# Designing a nanobody against an Arm DNA-binding domain

The target is an Arm DNA-binding domain-containing protein from Muribaculaceae.

Target sequence: MSKSTLKIRFFLRRNHVYADGTCCIMTRITINGENTNFSSKLNVNPKLWDTKQGKVSGKSKVATELNGLMSDMESSIRQMYFDSTTVRDSRYSLKK

Starting nanobody, numbered sequentially along its chain: EVQLVESGGGLVQAGGSLRLSCVASGIELKDQANAWYRQPPGNERDWVATILGKIVLYADSVKGRFTVSRDNAKNTLYLQMNSLEPEDTATYYCWDVQEKIWGQGTLVTVSS

Backbone model:
Amino acid sequence: MSKSTLKIRFFLRRNHVYADGTCCIMTRITINGENTNFSSKLNVNPKLWDTKQGKVSGKSKVATELNGLMSDMESSIRQMYFDSTTVRDSRYSLKK
Amino acid sequence: EVQLVESGGGLVQAGGSLRLSCVASGIELKDQANAWYRQPPGNERDWVATILGKIVLYADSVKGRFTVSRDNAKNTLYLQMNSLEPEDTATYYCWDVQEKIWGQGTLVTVSS
Repeated sequence: MSKSTLKIRFFLRRNHVYADGTCCIMTRITINGENTNFSSKLNVNPKLWDTKQGKVSGKSKVATELNGLMSDMESSIRQMYFDSTTVRDSRYSLKK
Repeated sequence: EVQLVESGGGLVQAGGSLRLSCVASGIELKDQANAWYRQPPGNERDWVATILGKIVLYADSVKGRFTVSRDNAKNTLYLQMNSLEPEDTATYYCWDVQEKIWGQGTLVTVSS
């Protein structure tokens, strides 16, 4: 039985800049070496993007709101992944 | 306005099959992550499956029996349910991850 792995990363689609100068924040999900990308439906000024951390820089209202939305999306996906890979323990009713 | 409308529920005998549909308006499903949830009578909503681009995640209880697909031309998410069991009886809901909206649900009843 191979171990299952999950990696979630956010990155900017820098090759497509909107009229207001912002770029789309993309979500990359890797499961067992297989990748898929989809739009987070969030846009940000690329000057505010921290590529190394995969998040918006600083503590502005914009940064706090965008990073919070990204964190919520990541948490939701991680829970679904956990539920998809976990044999249910009968002592706890996540599904039962 | 973004809306999700489920259909295809009904009464089916154990061992049977059903295909549920979730038609979206106000968004294009090709850009979304979408999920199916179900709420058994008298219980909380349980996660069933999620499509994340080309990857689909399934709850352990439905693996091998349920299949999610999406028809982008019809803007429709599907749930193919095979080998149905009475425990699959629930109202089934479509959920959009980015928009955080639910459909109204479609009832599936599996009789023994």

All structures and binding outcomes here are computed predictions, not measurements.

## Design 1

Problem: Would one anticipate lower predicted affinity from the nanobody mutations L52T and K100E?

Solution: Yes, far weaker binding is predicted, so the starting nanobody remains the baseline. Its CDR2 residue L52 packs against target I29, F38 and I77, while K100 in CDR3 forms a salt bridge with target D72. The variant cannot be placed reliably; lost hydrophobic surface and charge reversal are both plausible causes.

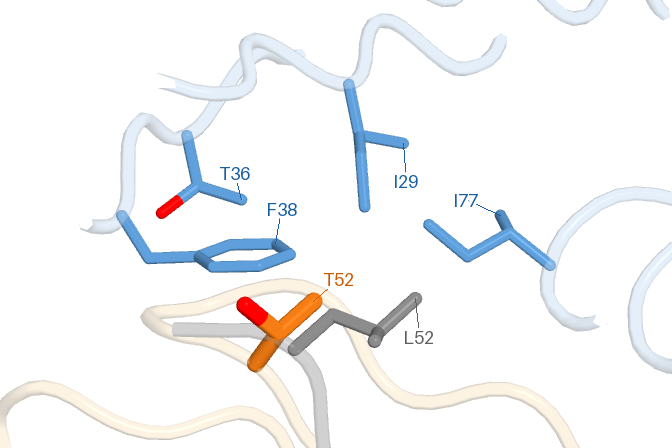
L52T near target I29, T36, F38 and I77, with the old side chain gray, the new orange and target residues blue. The close-ups each come from a single predicted structure, whose polar contacts are dashed; only those that persist from model to model count as bonds in the text.

## Design 2

Problem: Are K54F and L57S, both in CDR2, likely to reinforce the modelled interaction?

Solution: No, they likely undermine it severely. Originally, K54 touches target T36 and L57 rests against target I31, M80 and Y81. No dependable binding mode emerges, perhaps because small, polar serine cannot cover that hydrophobic patch.

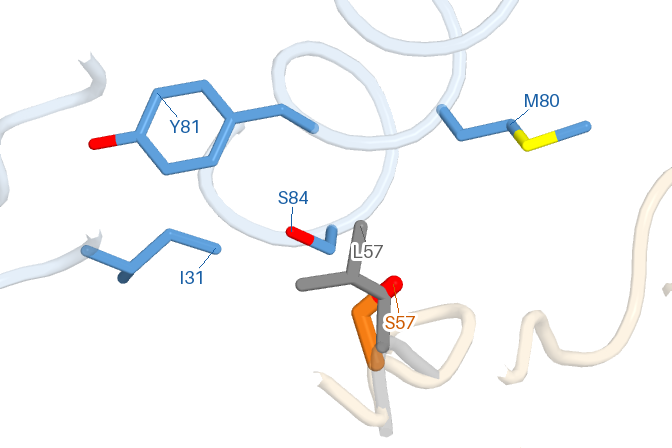
L57S, overlaid on the baseline pose, near target I31, M80, Y81 and S84.

## Design 3

Problem: Suppose D31Y and I55V were present. Would the nanobody be expected to become a poorer binder?

Solution: Yes, a much poorer one is predicted. In CDR1, tyrosine only grazes target S39, as aspartate did. In CDR2, the shorter valine loosens I55's packing against target I31 and T36, and binder L52 loses its backbone hydrogen bond to T36.

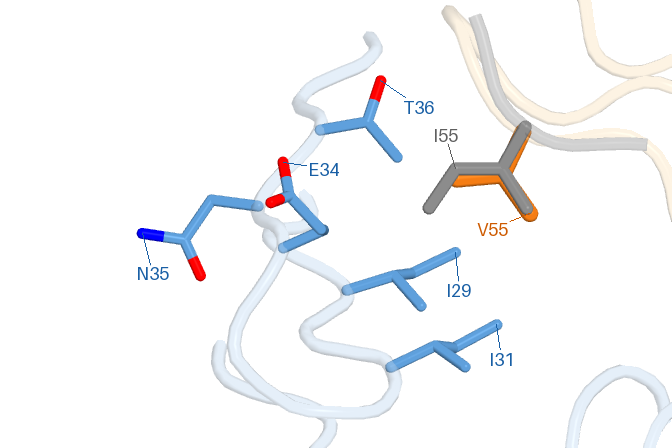
I55V near target I29, I31, E34, N35 and T36.

## Design 4

Problem: Is the G53D, K100H variant predicted to be the better binder?

Solution: No, it is predicted to be worse. D53 in CDR2 gains a hydrogen bond to target T36, but H100 gives up the salt bridge with target D72, and binder L57 leaves target Y81. Histidine, short and mostly uncharged, may replace lysine poorly.

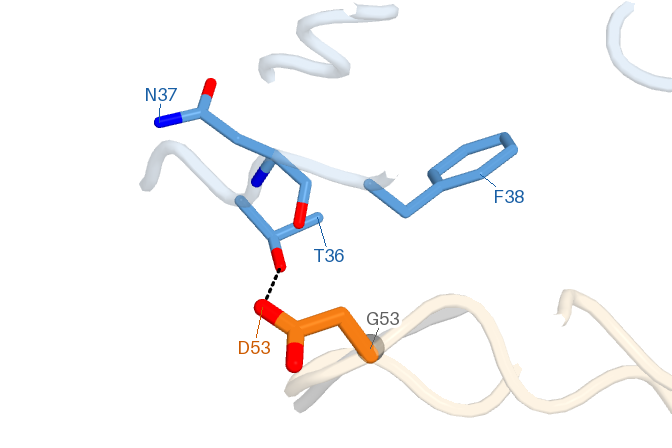
G53D near target T36, N37 and F38.

## Design 5

Problem: Is weaker binding expected with G53L and I55V?

Solution: Yes, much weaker binding is expected, with no trustworthy pose. G53 lies beside target T36, where leucine could crowd the strand or strain CDR2, while valine again shortens position 55.

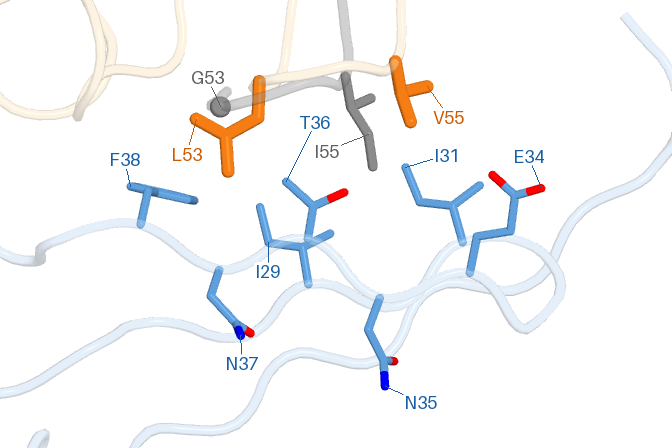
I55V and G53L near target I29, I31 and E34 through F38.

## Design 6

Problem: Are Q32Y and I55L likely to strengthen the modelled interaction?

Solution: No, they are predicted to weaken it. In CDR1, Y32 packs against target S39 and K41, where glutamine only brushed K41. L55 retains target I31 and T36. The nanobody shifts, but these contacts do not explain the decline.

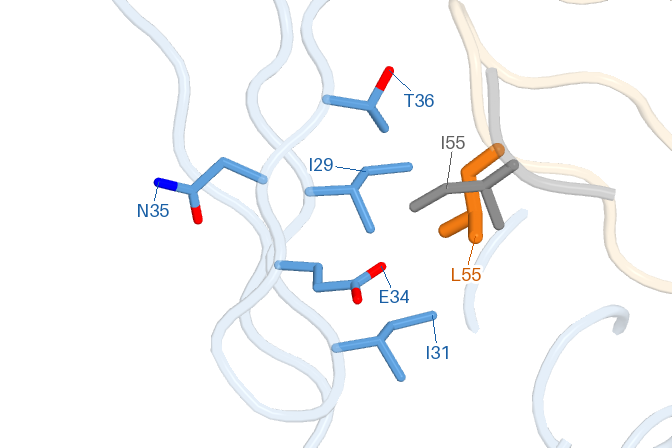
I55L near target I29, I31, E34, N35 and T36.

## Design 7

Problem: Suppose CDR1 carried E28N and A33L. Would predicted binding suffer?

Solution: No, it is predicted to improve, and this becomes the baseline. Position 28 has no lasting target contact either way. Alanine 33 touches target F38, whereas leucine also reaches helical I77, although binder L52 withdraws from target I29 and F38. Better hydrophobic filling is the likely gain, but neither mutation is tested alone.

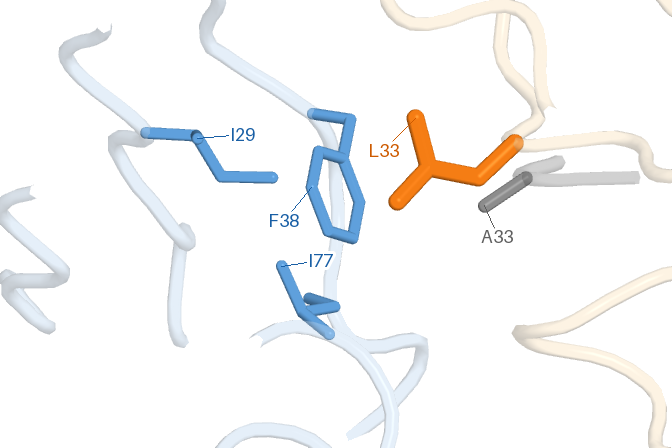
A33L near target I29, F38 and I77.

## Design 8

Problem: Is the L33N, I55M variant predicted to bind better?

Solution: No, the prediction is worse. Polar N33 keeps target F38 but loses I77. M55 extends beyond target I31 and E34 to N35 and T36, yet the pose moves and binder L57 leaves target I31 and Y81. Losing hydrophobic packing may outweigh methionine's reach.

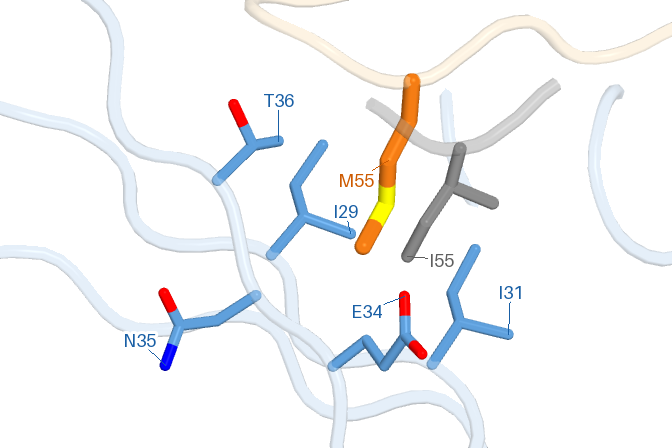
I55M near target I29, I31, E34, N35 and T36.

## Design 9

Problem: On the current baseline, would one anticipate lower predicted affinity from Q32Y and I55L?

Solution: Yes, far weaker binding is predicted. Y32 preserves glutamine's hydrogen bond to target K41 and adds packing there, while L55 keeps target I31 but loses E34. Isoleucine's branching may suit this strand better, though that small change hardly explains the drop.

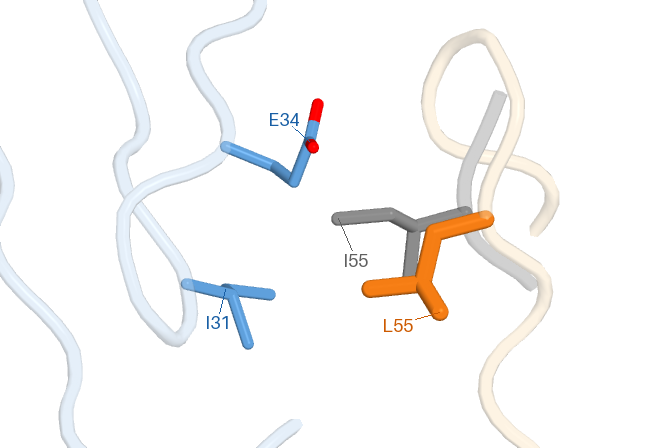
I55L near target I31 and E34.

## Design 10

Problem: Is the modelled interaction likely to be reinforced by G53E and I55L?

Solution: No, it is likely undermined. E53 merely skims target T36 and N37, and L55 again loses target E34. As the nanobody repositions, L33 trades target F38 for M80, and framework W47 leaves M80. Glutamate seems to offer little in return.

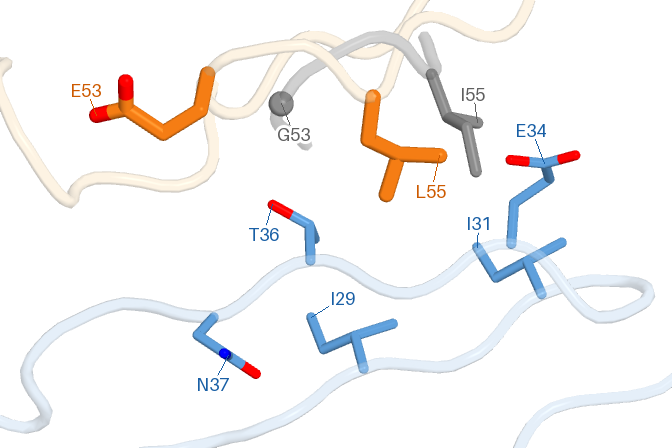
I55L and G53E near target I29, I31, E34, T36 and N37.

## Design 11

Problem: Suppose T50I and K100Y were present. Would this be predicted to be a poorer binder?

Solution: Yes, a far poorer one is expected, with no reliable pose. In the baseline, T50 in CDR2 rests on target M80, and K100 now only grazes target L69. Isoleucine might crowd M80, but either mutation could be responsible.

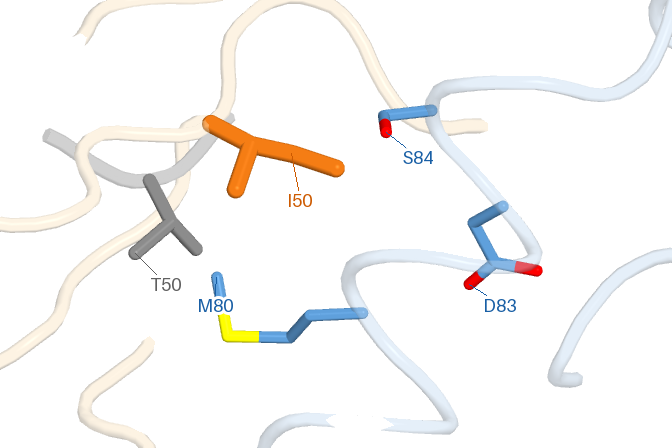
T50I near target M80, D83 and S84.

## Design 12

Problem: Is the Q32N, L52Y variant predicted to be the better binder?

Solution: No, it is predicted to be far worse. The shorter N32 loses the hydrogen bond to target K41. Y52 packs against target I29 and I31, but loses the backbone hydrogen bond to T36. The pose shifts, possibly to accommodate the ring.

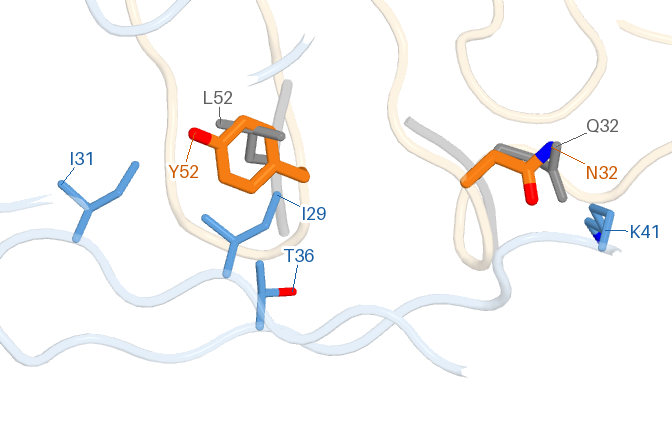
L52Y and Q32N near target I29, I31, T36 and K41.

## Design 13

Problem: Is weaker binding expected with L52V and I55L?

Solution: Yes, weaker binding is expected. V52 packs against target T36 and F38 in place of the backbone hydrogen bond, while L55 swaps target E34 for T36. Every design containing I55L has fallen behind, which casts suspicion on it without isolating it.

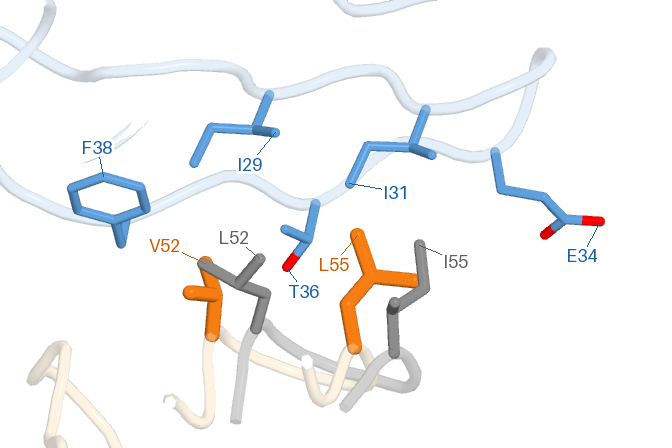
I55L and L52V near target I29, I31, E34, T36 and F38.

## Design 14

Problem: Are G53Y and Y58Q, both in CDR2, likely to reinforce predicted binding?

Solution: No, they are expected to weaken it greatly, leaving the pose uncertain. G53 and Y58 only brush target T36 and S84, respectively, so they may matter more for loop shape, with glycine supplying flexibility.

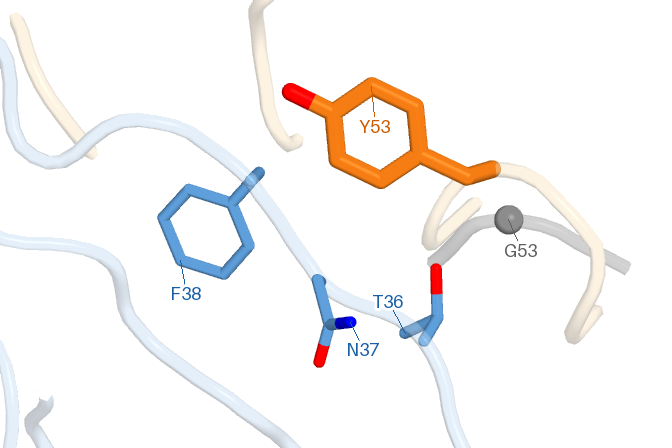
G53Y near target T36, N37 and F38.

## Design 15

Problem: Suppose CDR3 carried V97L and K100R. Would the nanobody be expected to bind less well?

Solution: No, better binding is predicted, and both mutations enter the baseline. Valine only grazes target M80, whereas L97 reaches target F38, M73 and I77, and R100 settles against target L69. The pose shifts, bringing binder L33 and Y37 onto M80. Fuller packing between strand and helix plausibly outweighs L52's lost hydrogen bond to target T36.

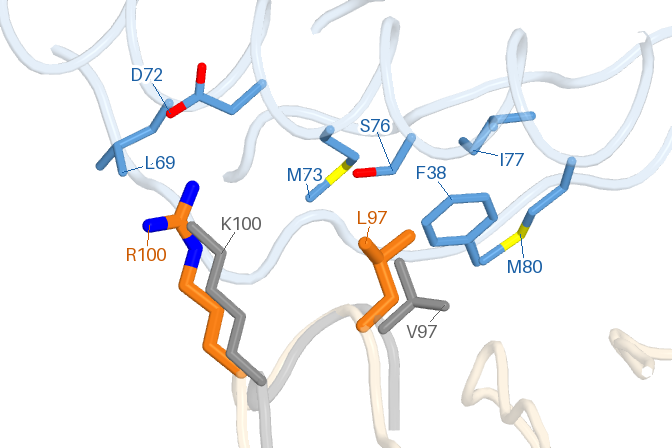
V97L and K100R near target F38, L69, D72, M73, S76, I77 and M80.

## Design 16

Problem: Is the L52V, R100W variant predicted to bind better?

Solution: Yes, it is predicted to be better and becomes the baseline. V52 keeps leucine's contacts with target T36 and F38. W100 exchanges arginine's contact with target L69 for D72 and M73, while binder Q98 gains a hydrogen bond to the backbone of target S39. Tryptophan's broad ring may suit this helix now that L97 is present; tyrosine was tried only without L97 and alongside T50I.

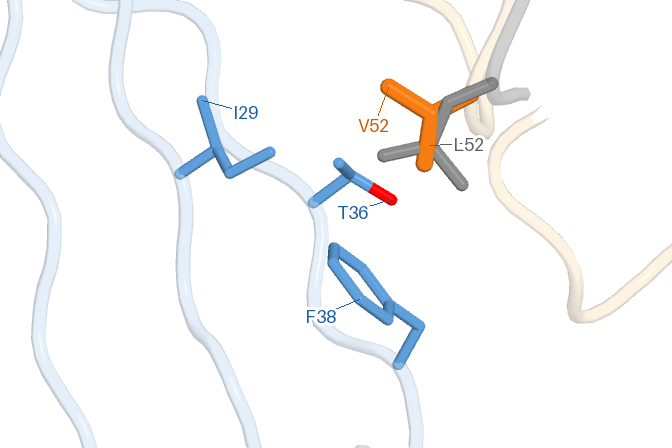
L52V near target I29, T36 and F38.

## Design 17

Problem: Would one anticipate lower predicted affinity from L57E and E99W?

Solution: Yes, far weaker binding is predicted, and no convincing pose remains. L57 packs against target I31 and S84, and E99 in CDR3 forms a salt bridge with target K41. Putting charge in a hydrophobic site and removing an ion pair could both hurt.

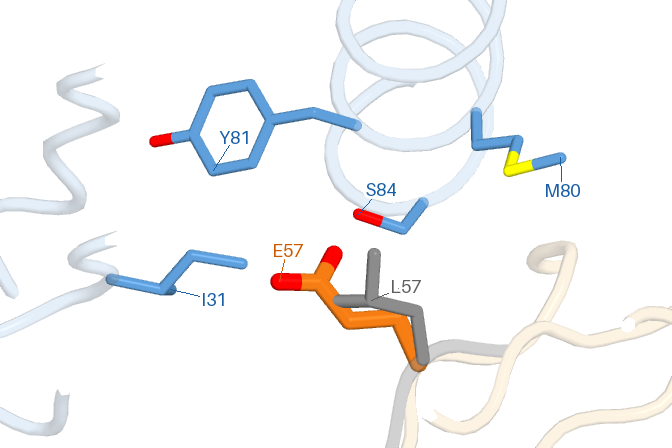
L57E, overlaid on the baseline pose, near target I31, M80, Y81 and S84.

## What this target wants

Design 16 is the best overall, carrying E28N, A33L, L52V, V97L and K100W. It is predicted to bind far better than the start, with a confidently modelled interface.

Final sequence: EVQLVESGGGLVQAGGSLRLSCVASGINLKDQLNAWYRQPPGNERDWVATIVGKIVLYADSVKGRFTVSRDNAKNTLYLQMNSLEPEDTATYYCWDLQEWIWGQGTLVTVSS

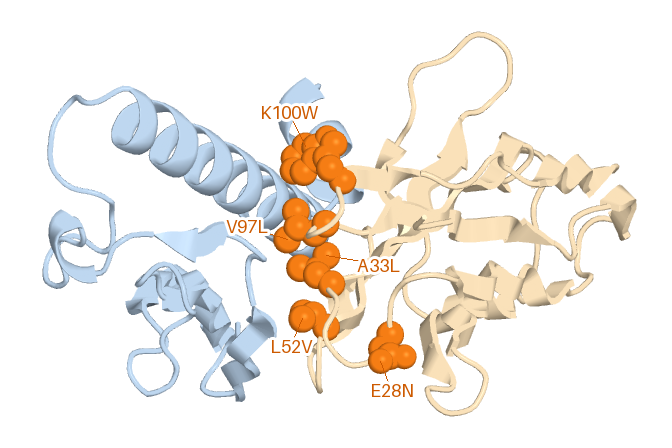
The final complex, with the target pale blue, the binder pale orange and side chains differing from the start as orange spheres.

The predictions favor hydrophobic coverage of target F38, M73, I77 and M80. Binder leucines at 33 and 97 fill this region, with Y37, W47, T50 and W95 surrounding M80 and W100 lying against D72 and M73. In CDR2, they favor aliphatic side chains: V52 against target T36 and F38, and I55 and L57 against target I31.

Polar residues suit the edges. Binder E99 pairs with target K41, while Q98, K63 and D60 hydrogen-bond to the backbones of target S39, S84 and R88, respectively.

The predictions disfavor replacing binder G53 or I55, putting polar residues at 33 or 57, and using threonine or tyrosine at 52. Because the mutations come in pairs, these preferences remain inferences.